# A nanobody against a DUF2087 domain-containing protein

The nanobody covers a surface of the DUF2087 domain-containing protein where helices, short strands and their connecting loops meet. Acidic side chains lie there among exposed backbone groups and nonpolar patches. Nothing here is measured in a laboratory: structures and outcomes alike are computed.

Target sequence: MTKSITDFQDEHGRITGWPSDRRVAHQQAILHHLRGLFESGVAYGRAEVERLLADHTTLEDPTILIPELVEGDYLATDGQTYWRADSRPGSPSAEPRG

Starting binder: QVQLQESGGGLVQAGGSLTLSCAVSGLISSIGKVGWFRQAPGKEREFVAAISLSTPNTYYTDSVKGRFTISRDNAKNTVFLQMNSLKPEDTAVYYCAAADIYNTRIRKLSPSELYWGQGTQVTVSS

Structure prediction before any mutation:
């Protein structure tokens, strides 16, 4: 059962806080929600990931979420590029991705 | 039901290398992350490294970065920890651990939330 994150959202749905490690289930629910910012099959650079998180949170430092998204396997990375963990960006040249 | 079996431990001189293996069996489809913890005498068990079973993501504790490499085979049934440039401080029992696909932040889980192997001893002599 997924925890409600409403207490961590403003009226525009932006994440307003990162709960402490005493609330790991709320952390998980927030990360699951933030995964939705990323399109399946699209490759992102670090700066674009930072911008997406900054646009959808009110945190002072939204980059604290990047290691959490990666550790939770919501984002995958090779150290340079990030992508949504349900698919790897790119494929053989015959299969374009949106 | 998941079973983990470690192998590859032993005695090695400082500066040497060892490769640890963790064979994963049982309901493997329920597992999303495999990692290594270690416990030195008189210390708490500590995280060493982990690898995702569905992404290329790897994670290392700071003290092993650049020296240890975690990897897995193509069948995803065996996870390896290559340990290079070993130091006496690396002496410990090394445990393989596995996390459920629903919560793979393995460092945030209590020991009772993980599957564990029985451990393999690594001893690094000076």
């Amino acid at each position: 059962m997924t925890k409600s994150i409403t207490d961590f959202q403003d009226e525009h749905g932006r994440i307003t806080g990162w709960p402490s490690d005493r609330r790991v289930a709320h952390q998980q629910a927030i990360l699951h929600h933030l995964r939705g910012l990323f399109e399946s099959g699209v490759a992102y650079g670090r700066a674009e990931v930072e911008r997406l998180l900054a646009d959808h949170t009110t945190l002072e430092d939204p980059t604290i979420l990047i290691p959490e998204l990666v550790e939770g396997d919501y984002l995958a990375t090779d150290g340079q590029t990030y992508w949504r963990a349900d698919s790897r960006p790119g494929s053989p040249s015959a299969e374009p991705r949106g | 039901q998941v079973q983990l079996q470690e192998s590859g431990g032993g005695l090695v001189q400082a500066g040497g290398s060892l490769t640890l293996s963790c064979a994963v069996s049982g309901l493997i489809s329920s597992i999303g992350k495999v990692g290594w913890f270690r416990q030195a005498p008189g210390k708490e068990r500590e995280f060493v490294a982990a690898i995702s079973l569905s992404t290329p993501n790897t994670y290392y504790t700071d003290s092993v970065k650049g020296r240890f490499t975690i990897s897995r085979d193509n069948a995803k049934n065996t996870v390896f920890l290559q340990m290079n440039s070993l130091k006496p401080e690396d002496t410990a029992v090394y445990y393989c651990a596995a996390a459920d696909i629903y919560n793979t932040r393995i460092r945030k889980l209590s020991p009772s939330e993980l599957y564990w192997g029985q451990g393999t001893q690594v001893t690094v002599s000076s």

Numbering runs sequentially along each chain and follows no antibody scheme. At the start, the binder's CDR1 and CDR2 loops gather around target Asp73, while CDR3 reaches target Asp21, Glu68 and Glu71. Each variant is made from the best design so far, the incumbent, and compared with it.

## 1. T104S

Binder Thr104, in CDR3, hydrogen-bonds to target Asp73 and the backbone of Gly72. From what the model says, T104S likely enhances binding, and the variant becomes the incumbent.

Serine instead hydrogen-bonds to target Gln28 and lies against Gln28, Gly72 and Tyr74. Binder Arg107 gains a salt bridge to target Glu68, although some contacts with target Val24 and Val70 go. Removing threonine's methyl group may let the loop settle differently.

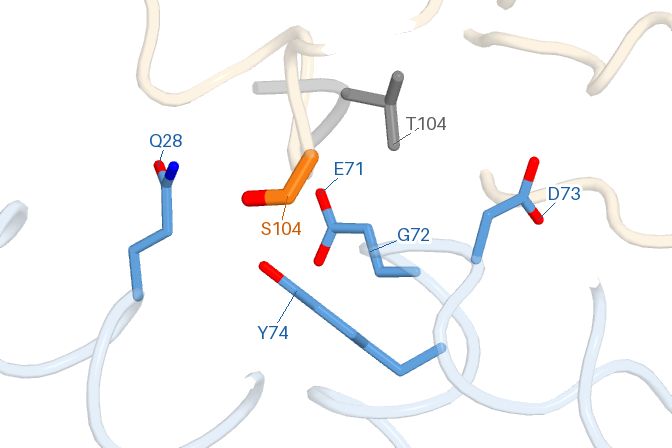
T104S near target Gln28, Gly72, Asp73 and Tyr74, with the old side chain gray, the new one orange and target residues blue. In every panel, a dashed line is a polar contact in that particular model; the description keeps to bonds found in a majority of the models.

## 2. S52R

Binder Ser52, in CDR2, hydrogen-bonds to target Asp73. For S52R, the predicted call is sharply reduced binding, and the incumbent stays.

The variant cannot be placed reliably on the target. Arginine complements aspartate in charge, but it probably finds no room where a small hydroxyl side chain fits.

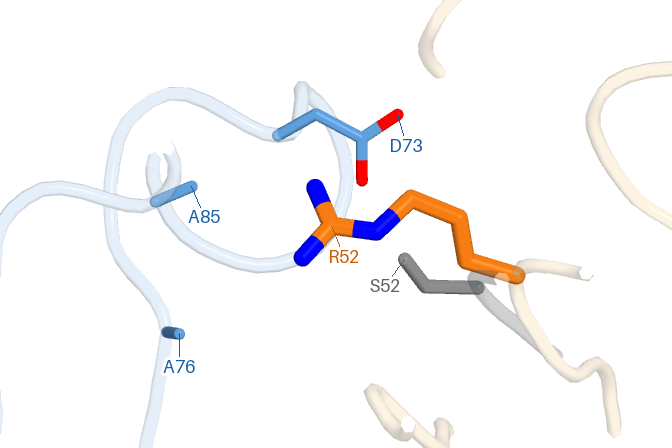
S52R with target Asp73, Ala76 and Ala85.

## 3. Y59K and K108L

Binder Tyr59, in CDR2, rests against target Glu71. Binder Lys108, in CDR3, forms a salt bridge with target Asp21 and touches Val24. Following Y59K and K108L, the complex is predicted to be more stable, and both changes are carried forward.

Lys59 still meets target Glu71, while Leu108 gives up the salt bridge and lies against target Asp21 and Val24. Lysine near a glutamate and leucine beside a valine are both plausible matches, but their contributions cannot be separated.

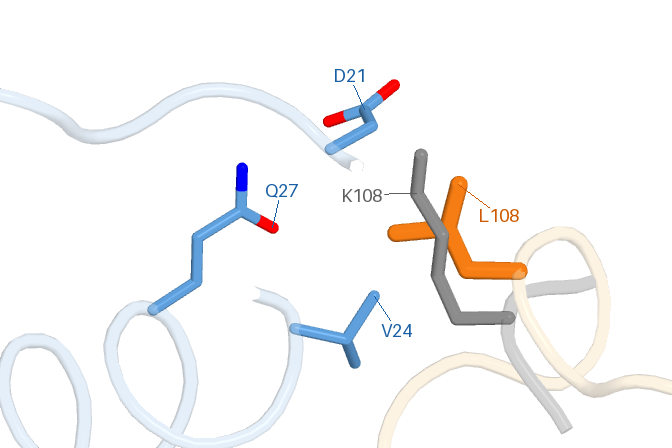
K108L with target Asp21, Val24 and Gln27.

## 4. P56G and Y102V

Binder Pro56, in CDR2, touches target Trp83, and binder Tyr102, in CDR3, touches target Pro89. P56G with Y102V is expected to leave binding about as it is, so neither is kept.

Neither smaller residue holds a lasting contact. However, binder Lys33 and Asn103 gain hydrogen bonds to the target backbone from Glu71 to Asp73. Either the two rings contribute little, or the new bonds may offset their loss.

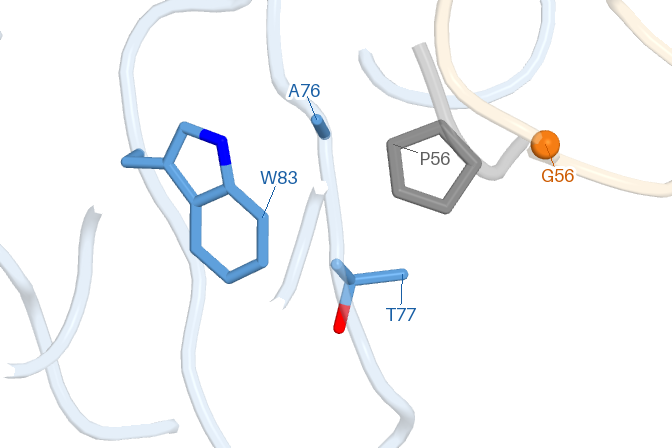
P56G with target Ala76, Thr77 and Trp83.

## 5. G32N and S54R

Binder Gly32, in CDR1, has no consistent partner, and binder Ser54, in CDR2, only grazes target Asp73 and Ser87. In the model, G32N with S54R seems to help binding, giving a new incumbent.

Asn32 remains without a partner, while Arg54 reaches target Pro89. Binder Lys33 and Asn103 gain the same backbone bonds that brought no net benefit in variant 4. The added packing, or extra positive charge near an acidic surface, may help, though neither change is tested alone.

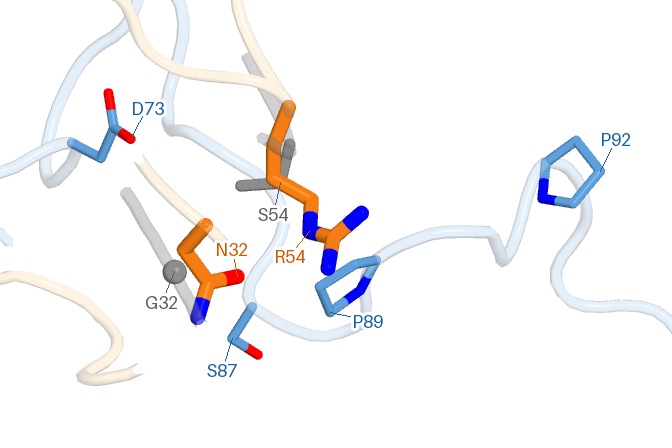
S54R and G32N with target Asp73, Ser87, Pro89 and Pro92.

## 6. R105N

Binder Arg105, in CDR3, forms a salt bridge with target Glu68, hydrogen-bonds to Gln27 and lies along Gln27, Leu31, Glu71 and Gly72. With R105N on the binder, predicted binding falls far below that of the incumbent, which is retained.

Asparagine touches only target Glu71. It is polar, but apparently lacks the reach and charge to replace arginine.

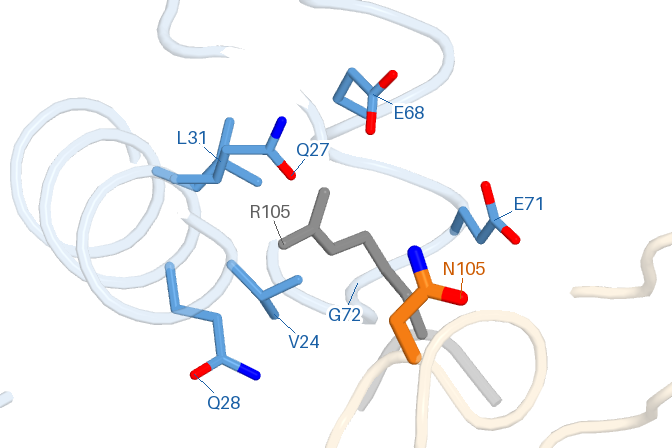
R105N with target Gln27, Leu31, Glu68 and Glu71.

## 7. S104E and R105S

Binder Ser104 now just brushes target Glu71 and Gly72, while binder Arg105 spans the site between target Gln27 and Glu68. From what the model says, S104E with R105S likely diminishes binding greatly, and the pair is dropped.

Ser105 hydrogen-bonds to target Glu71 but loses arginine's other partners, and Glu104 makes only glancing contact. Removing a positive charge while adding a negative one probably suits this acidic surface poorly.

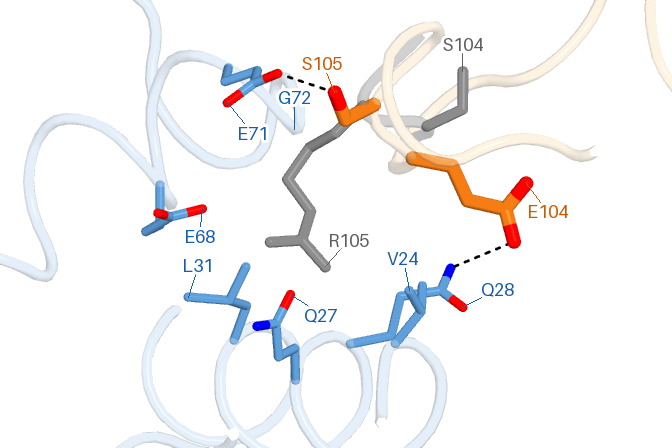
R105S and S104E with target Gln27, Gln28, Glu68 and Glu71.

## 8. N57Y and N103Y

Binder Asn57, in CDR2, hydrogen-bonds to target Asp73 and the backbone of Val70, Leu75 and Thr77. Binder Asn103, in CDR3, bonds to the backbone of target Gly72 and Asp73 and touches Tyr74. For N57Y with N103Y, the prediction is much weaker binding, and the incumbent stands.

All these hydrogen bonds disappear. Tyr57 rests on target Val70 and Glu71, and Tyr103 scarcely reaches target Gln28. A compact amide can both donate and accept bonds close to a backbone, in a geometry that tyrosine presumably cannot copy.

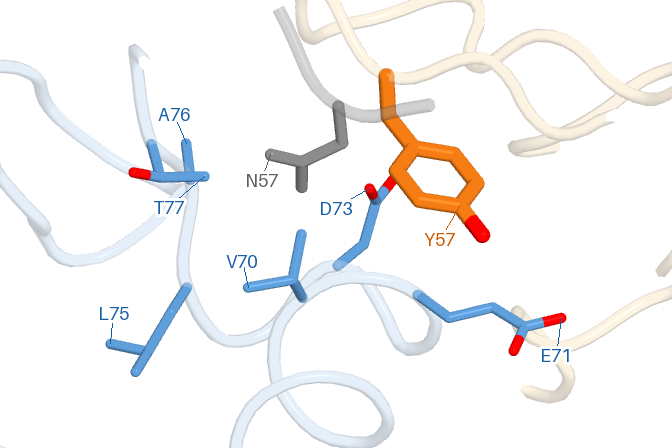
N57Y with target Val70, Asp73, Leu75 and Thr77.

## 9. R107K

Binder Arg107, in CDR3, forms salt bridges with target Asp21, Glu68 and Glu71. Following R107K, the modelled complex is far less stable, so arginine stays.

Lysine keeps only the bridge to target Glu71, and binder Thr55 and Asn103 lose hydrogen bonds. Since the charge is unchanged, shape is the likely cause: arginine's broad guanidinium group can engage several carboxylates more readily than lysine's amine.

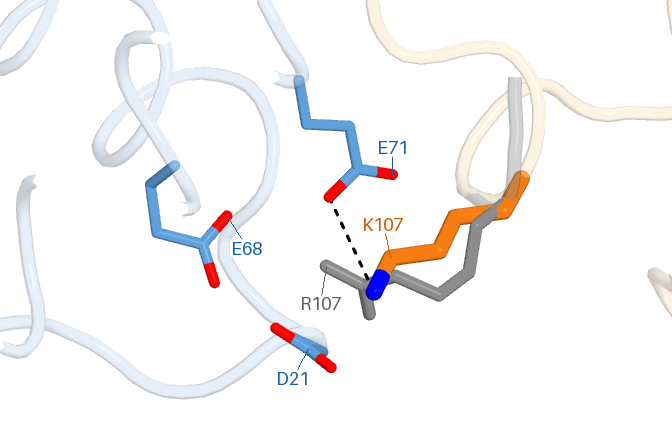
R107K with target Asp21, Glu68 and Glu71.

## 10. S52D and T55E

Binder Ser52 and Thr55, both in CDR2, hydrogen-bond to target Asp73, and the threonine also touches target Ala76. S52D with T55E is expected to weaken binding severely and is set aside.

No dependable arrangement of the complex emerges. A reasonable inference is that replacing hydroxyl donors with carboxylates turns attraction to target Asp73 into repulsion.

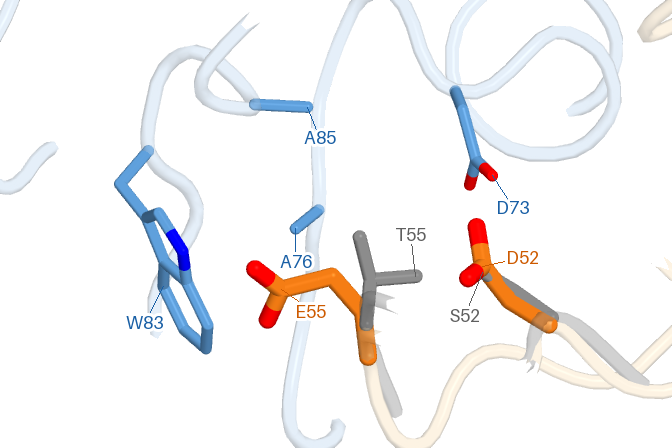
T55E and S52D, laid onto the earlier design's pose, with target Asp73, Ala76, Trp83 and Ala85.

## 11. K33Y and R105Y

Binder Lys33, in CDR1, bonds to the backbone of target Glu71 and lies against Asp73, while binder Arg105 pairs with target Glu68. With K33Y and R105Y on the binder, computed binding drops steeply, and the incumbent remains.

The binder's position is too uncertain for contacts to be read. Two flexible cations become bulky neutral rings, which probably costs both fit and electrostatic attraction.

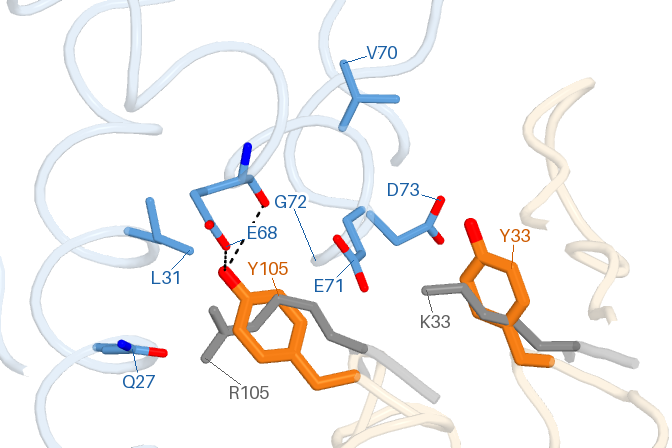
R105Y and K33Y with target Gln27, Glu68, Glu71 and Asp73.

## 12. R54S and R107A

Binder Arg54 touches target Pro89, and binder Arg107 bridges target Asp21, Glu68 and Glu71. From what the model says, R54S with R107A likely diminishes binding by a wide margin. Both arginines are kept.

Ser54 has no stable contact, and Ala107 only skims target Glu71. The lost salt bridges are a likely cause, in keeping with variant 9, though the return to serine may contribute.

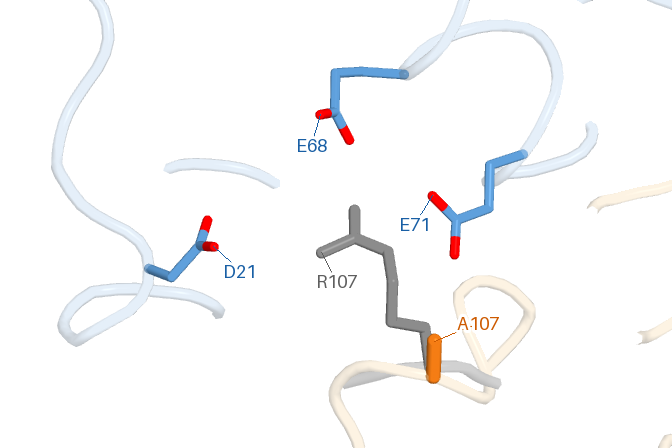
R107A with target Asp21, Glu68 and Glu71.

## 13. R105A

Binder Arg105 lies against target Leu31 while making its polar contacts with Gln27 and Glu68. In the model, R105A seems to hurt binding badly, and the incumbent holds.

Alanine touches only target Glu71, and binder Arg107 also loses its bridge to target Glu68. This suggests that Arg105 helps position its neighbour as well as making contacts of its own.

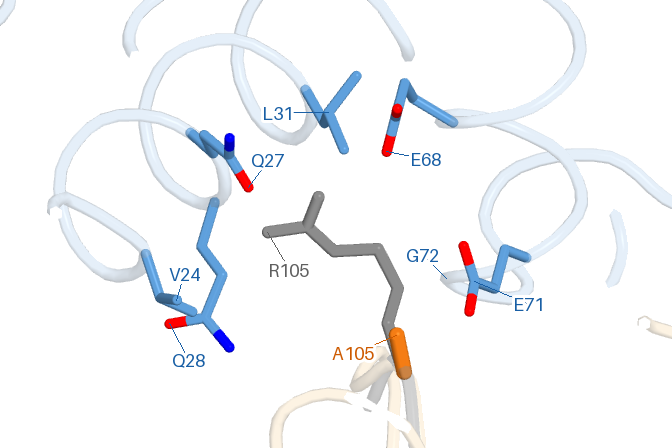
R105A with target Gln27, Leu31, Glu68 and Glu71.

## 14. K59Y and N103Y

In the incumbent, binder Lys59 forms a salt bridge with target Glu71, and binder Asn103 bonds to the backbone of target Gly72 and Asp73. Following K59Y and N103Y, the complex is predicted to be less stable, and neither change is adopted.

Tyr59 still touches target Glu71 but cannot pair with its charge, and Tyr103 finds no regular partner. Either loss could matter. The decline is milder than in variant 8, which shares N103Y, hinting that N57Y adds harm there.

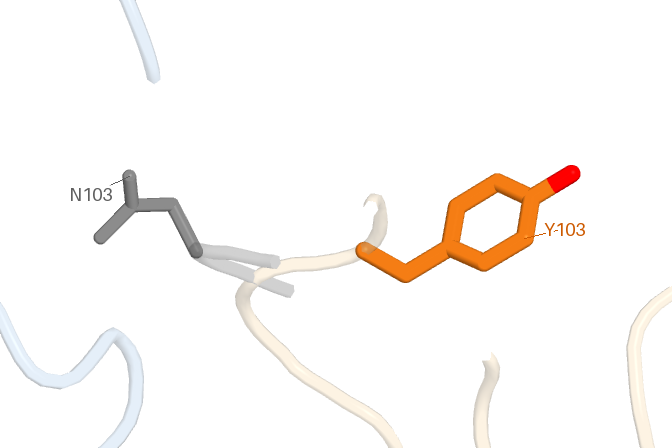
N103Y, with the old binder laid onto the new pose and no target residue near enough to draw.

## 15. R54D and L108V

Binder Arg54 meets target Pro89, and binder Leu108 meets target Asp21 and Val24. R54D with L108V is expected to weaken binding, so the incumbent continues.

Asp54 makes no persistent contact, Val108 reaches only target Val24, and binder Lys59 loses its salt bridge. Both the reversed charge and the shorter nonpolar side chain are plausible costs.

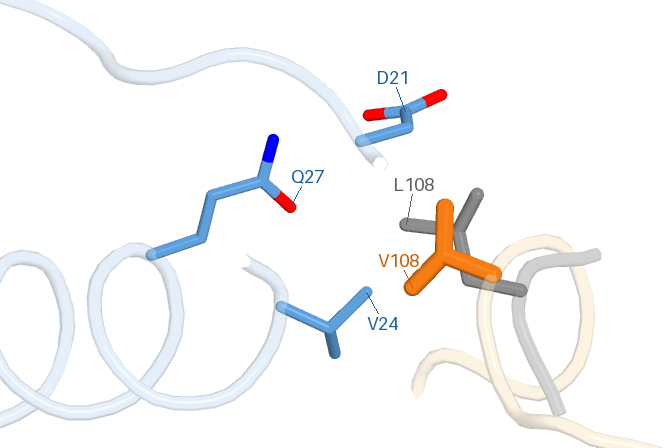
L108V with target Asp21, Val24 and Gln27.

## 16. Y102Q and R105Y

Binder Tyr102 now rests on target Ser87, while binder Arg105 engages target Gln27 and Glu68. For Y102Q with R105Y, the predicted call is a large loss of binding, and the pair is discarded.

Gln102 has no steady partner. Tyr105 lies against target Gln28, Glu71 and Gly72 without arginine's polar bonds, and binder Ser52 and Thr55 lose their bonds to target Asp73. Bulk alone appears not to replace arginine, although the second change prevents a clean attribution.

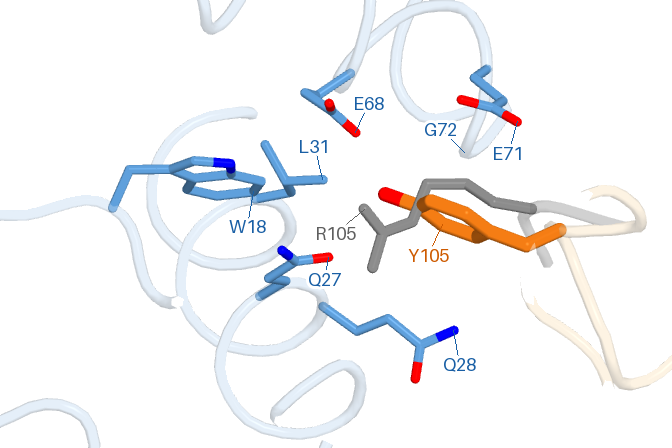
R105Y with target Gln27, Gln28, Glu68, Glu71 and Gly72.

## 17. S52L and S104F

Binder Ser52 hydrogen-bonds to target Asp73, and binder Ser104 lightly touches target Glu71 and Gly72. As modelled, S52L with S104F seems to hurt binding greatly, and both serines stay.

Leu52 meets target Asp73 without a hydrogen bond, and Phe104 rests on target Gln28. Binder Lys33 and Thr55 also lose their hold on that aspartate. A nonpolar group crowding a carboxylate may disrupt the surrounding network.

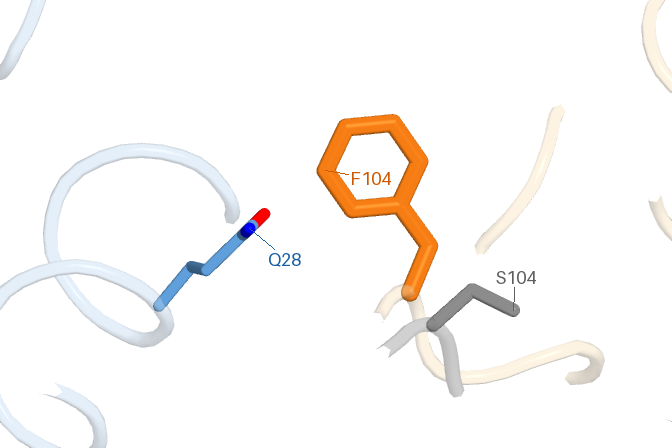
S104F with target Gln28.

## 18. S52T and P56A

Binder Ser52 offers its hydroxyl to target Asp73, and binder Pro56 sits against target Trp83. With S52T and P56A on the binder, predicted binding is far down, leaving the incumbent in place.

Thr52 hardly reaches target Asp73, binder Thr55 and Asn57 lose their bonds to it, and Ala56 has no lasting contact. Since variant 4 tolerates the loss of proline, threonine's extra methyl group is a suspect, but it is not isolated here.

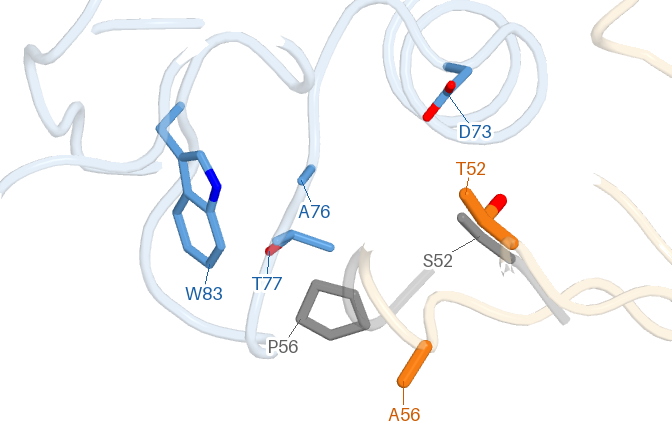
P56A and S52T with target Asp73, Ala76, Thr77 and Trp83.

## What this target wants from a binder

The best design is variant 5, which carries G32N, S54R, Y59K, T104S and K108L. It is predicted to bind far better than the starting nanobody, and its interface is modelled with confidence.

Final binder: QVQLQESGGGLVQAGGSLTLSCAVSGLISSINKVGWFRQAPGKEREFVAAISLRTPNTKYTDSVKGRFTISRDNAKNTVFLQMNSLKPEDTAVYYCAAADIYNSRIRLLSPSELYWGQGTQVTVSS

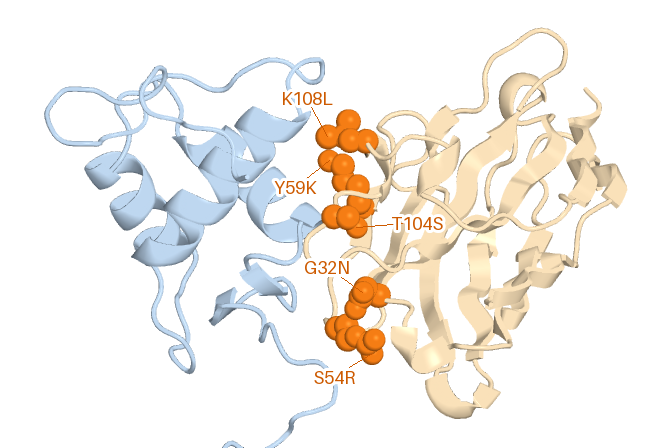
The whole final complex, with the target pale blue, the binder pale orange and side chains that differ from the start as orange spheres.

The predictions favor arginine at binder positions 105 and 107, facing the acidic cluster of target Asp21, Glu68 and Glu71. Single changes support both, and even lysine falls far short at 107. Around target Asp73 and the nearby backbone, they favor compact hydrogen-bonding side chains on the binder: Ser52 most clearly, with Thr55, Asn57 and Asn103 supported only by paired changes.

Serine is preferred to threonine at binder position 104. Paired changes also point to lysine at 33 and 59, arginine at 54 and leucine at 108, while 56 and 102 appear more tolerant. The changes to avoid, by these predictions, are replacing either CDR3 arginine, enlarging position 52, exchanging the backbone-binding asparagines for aromatic rings, and bringing negative charge to this already acidic surface.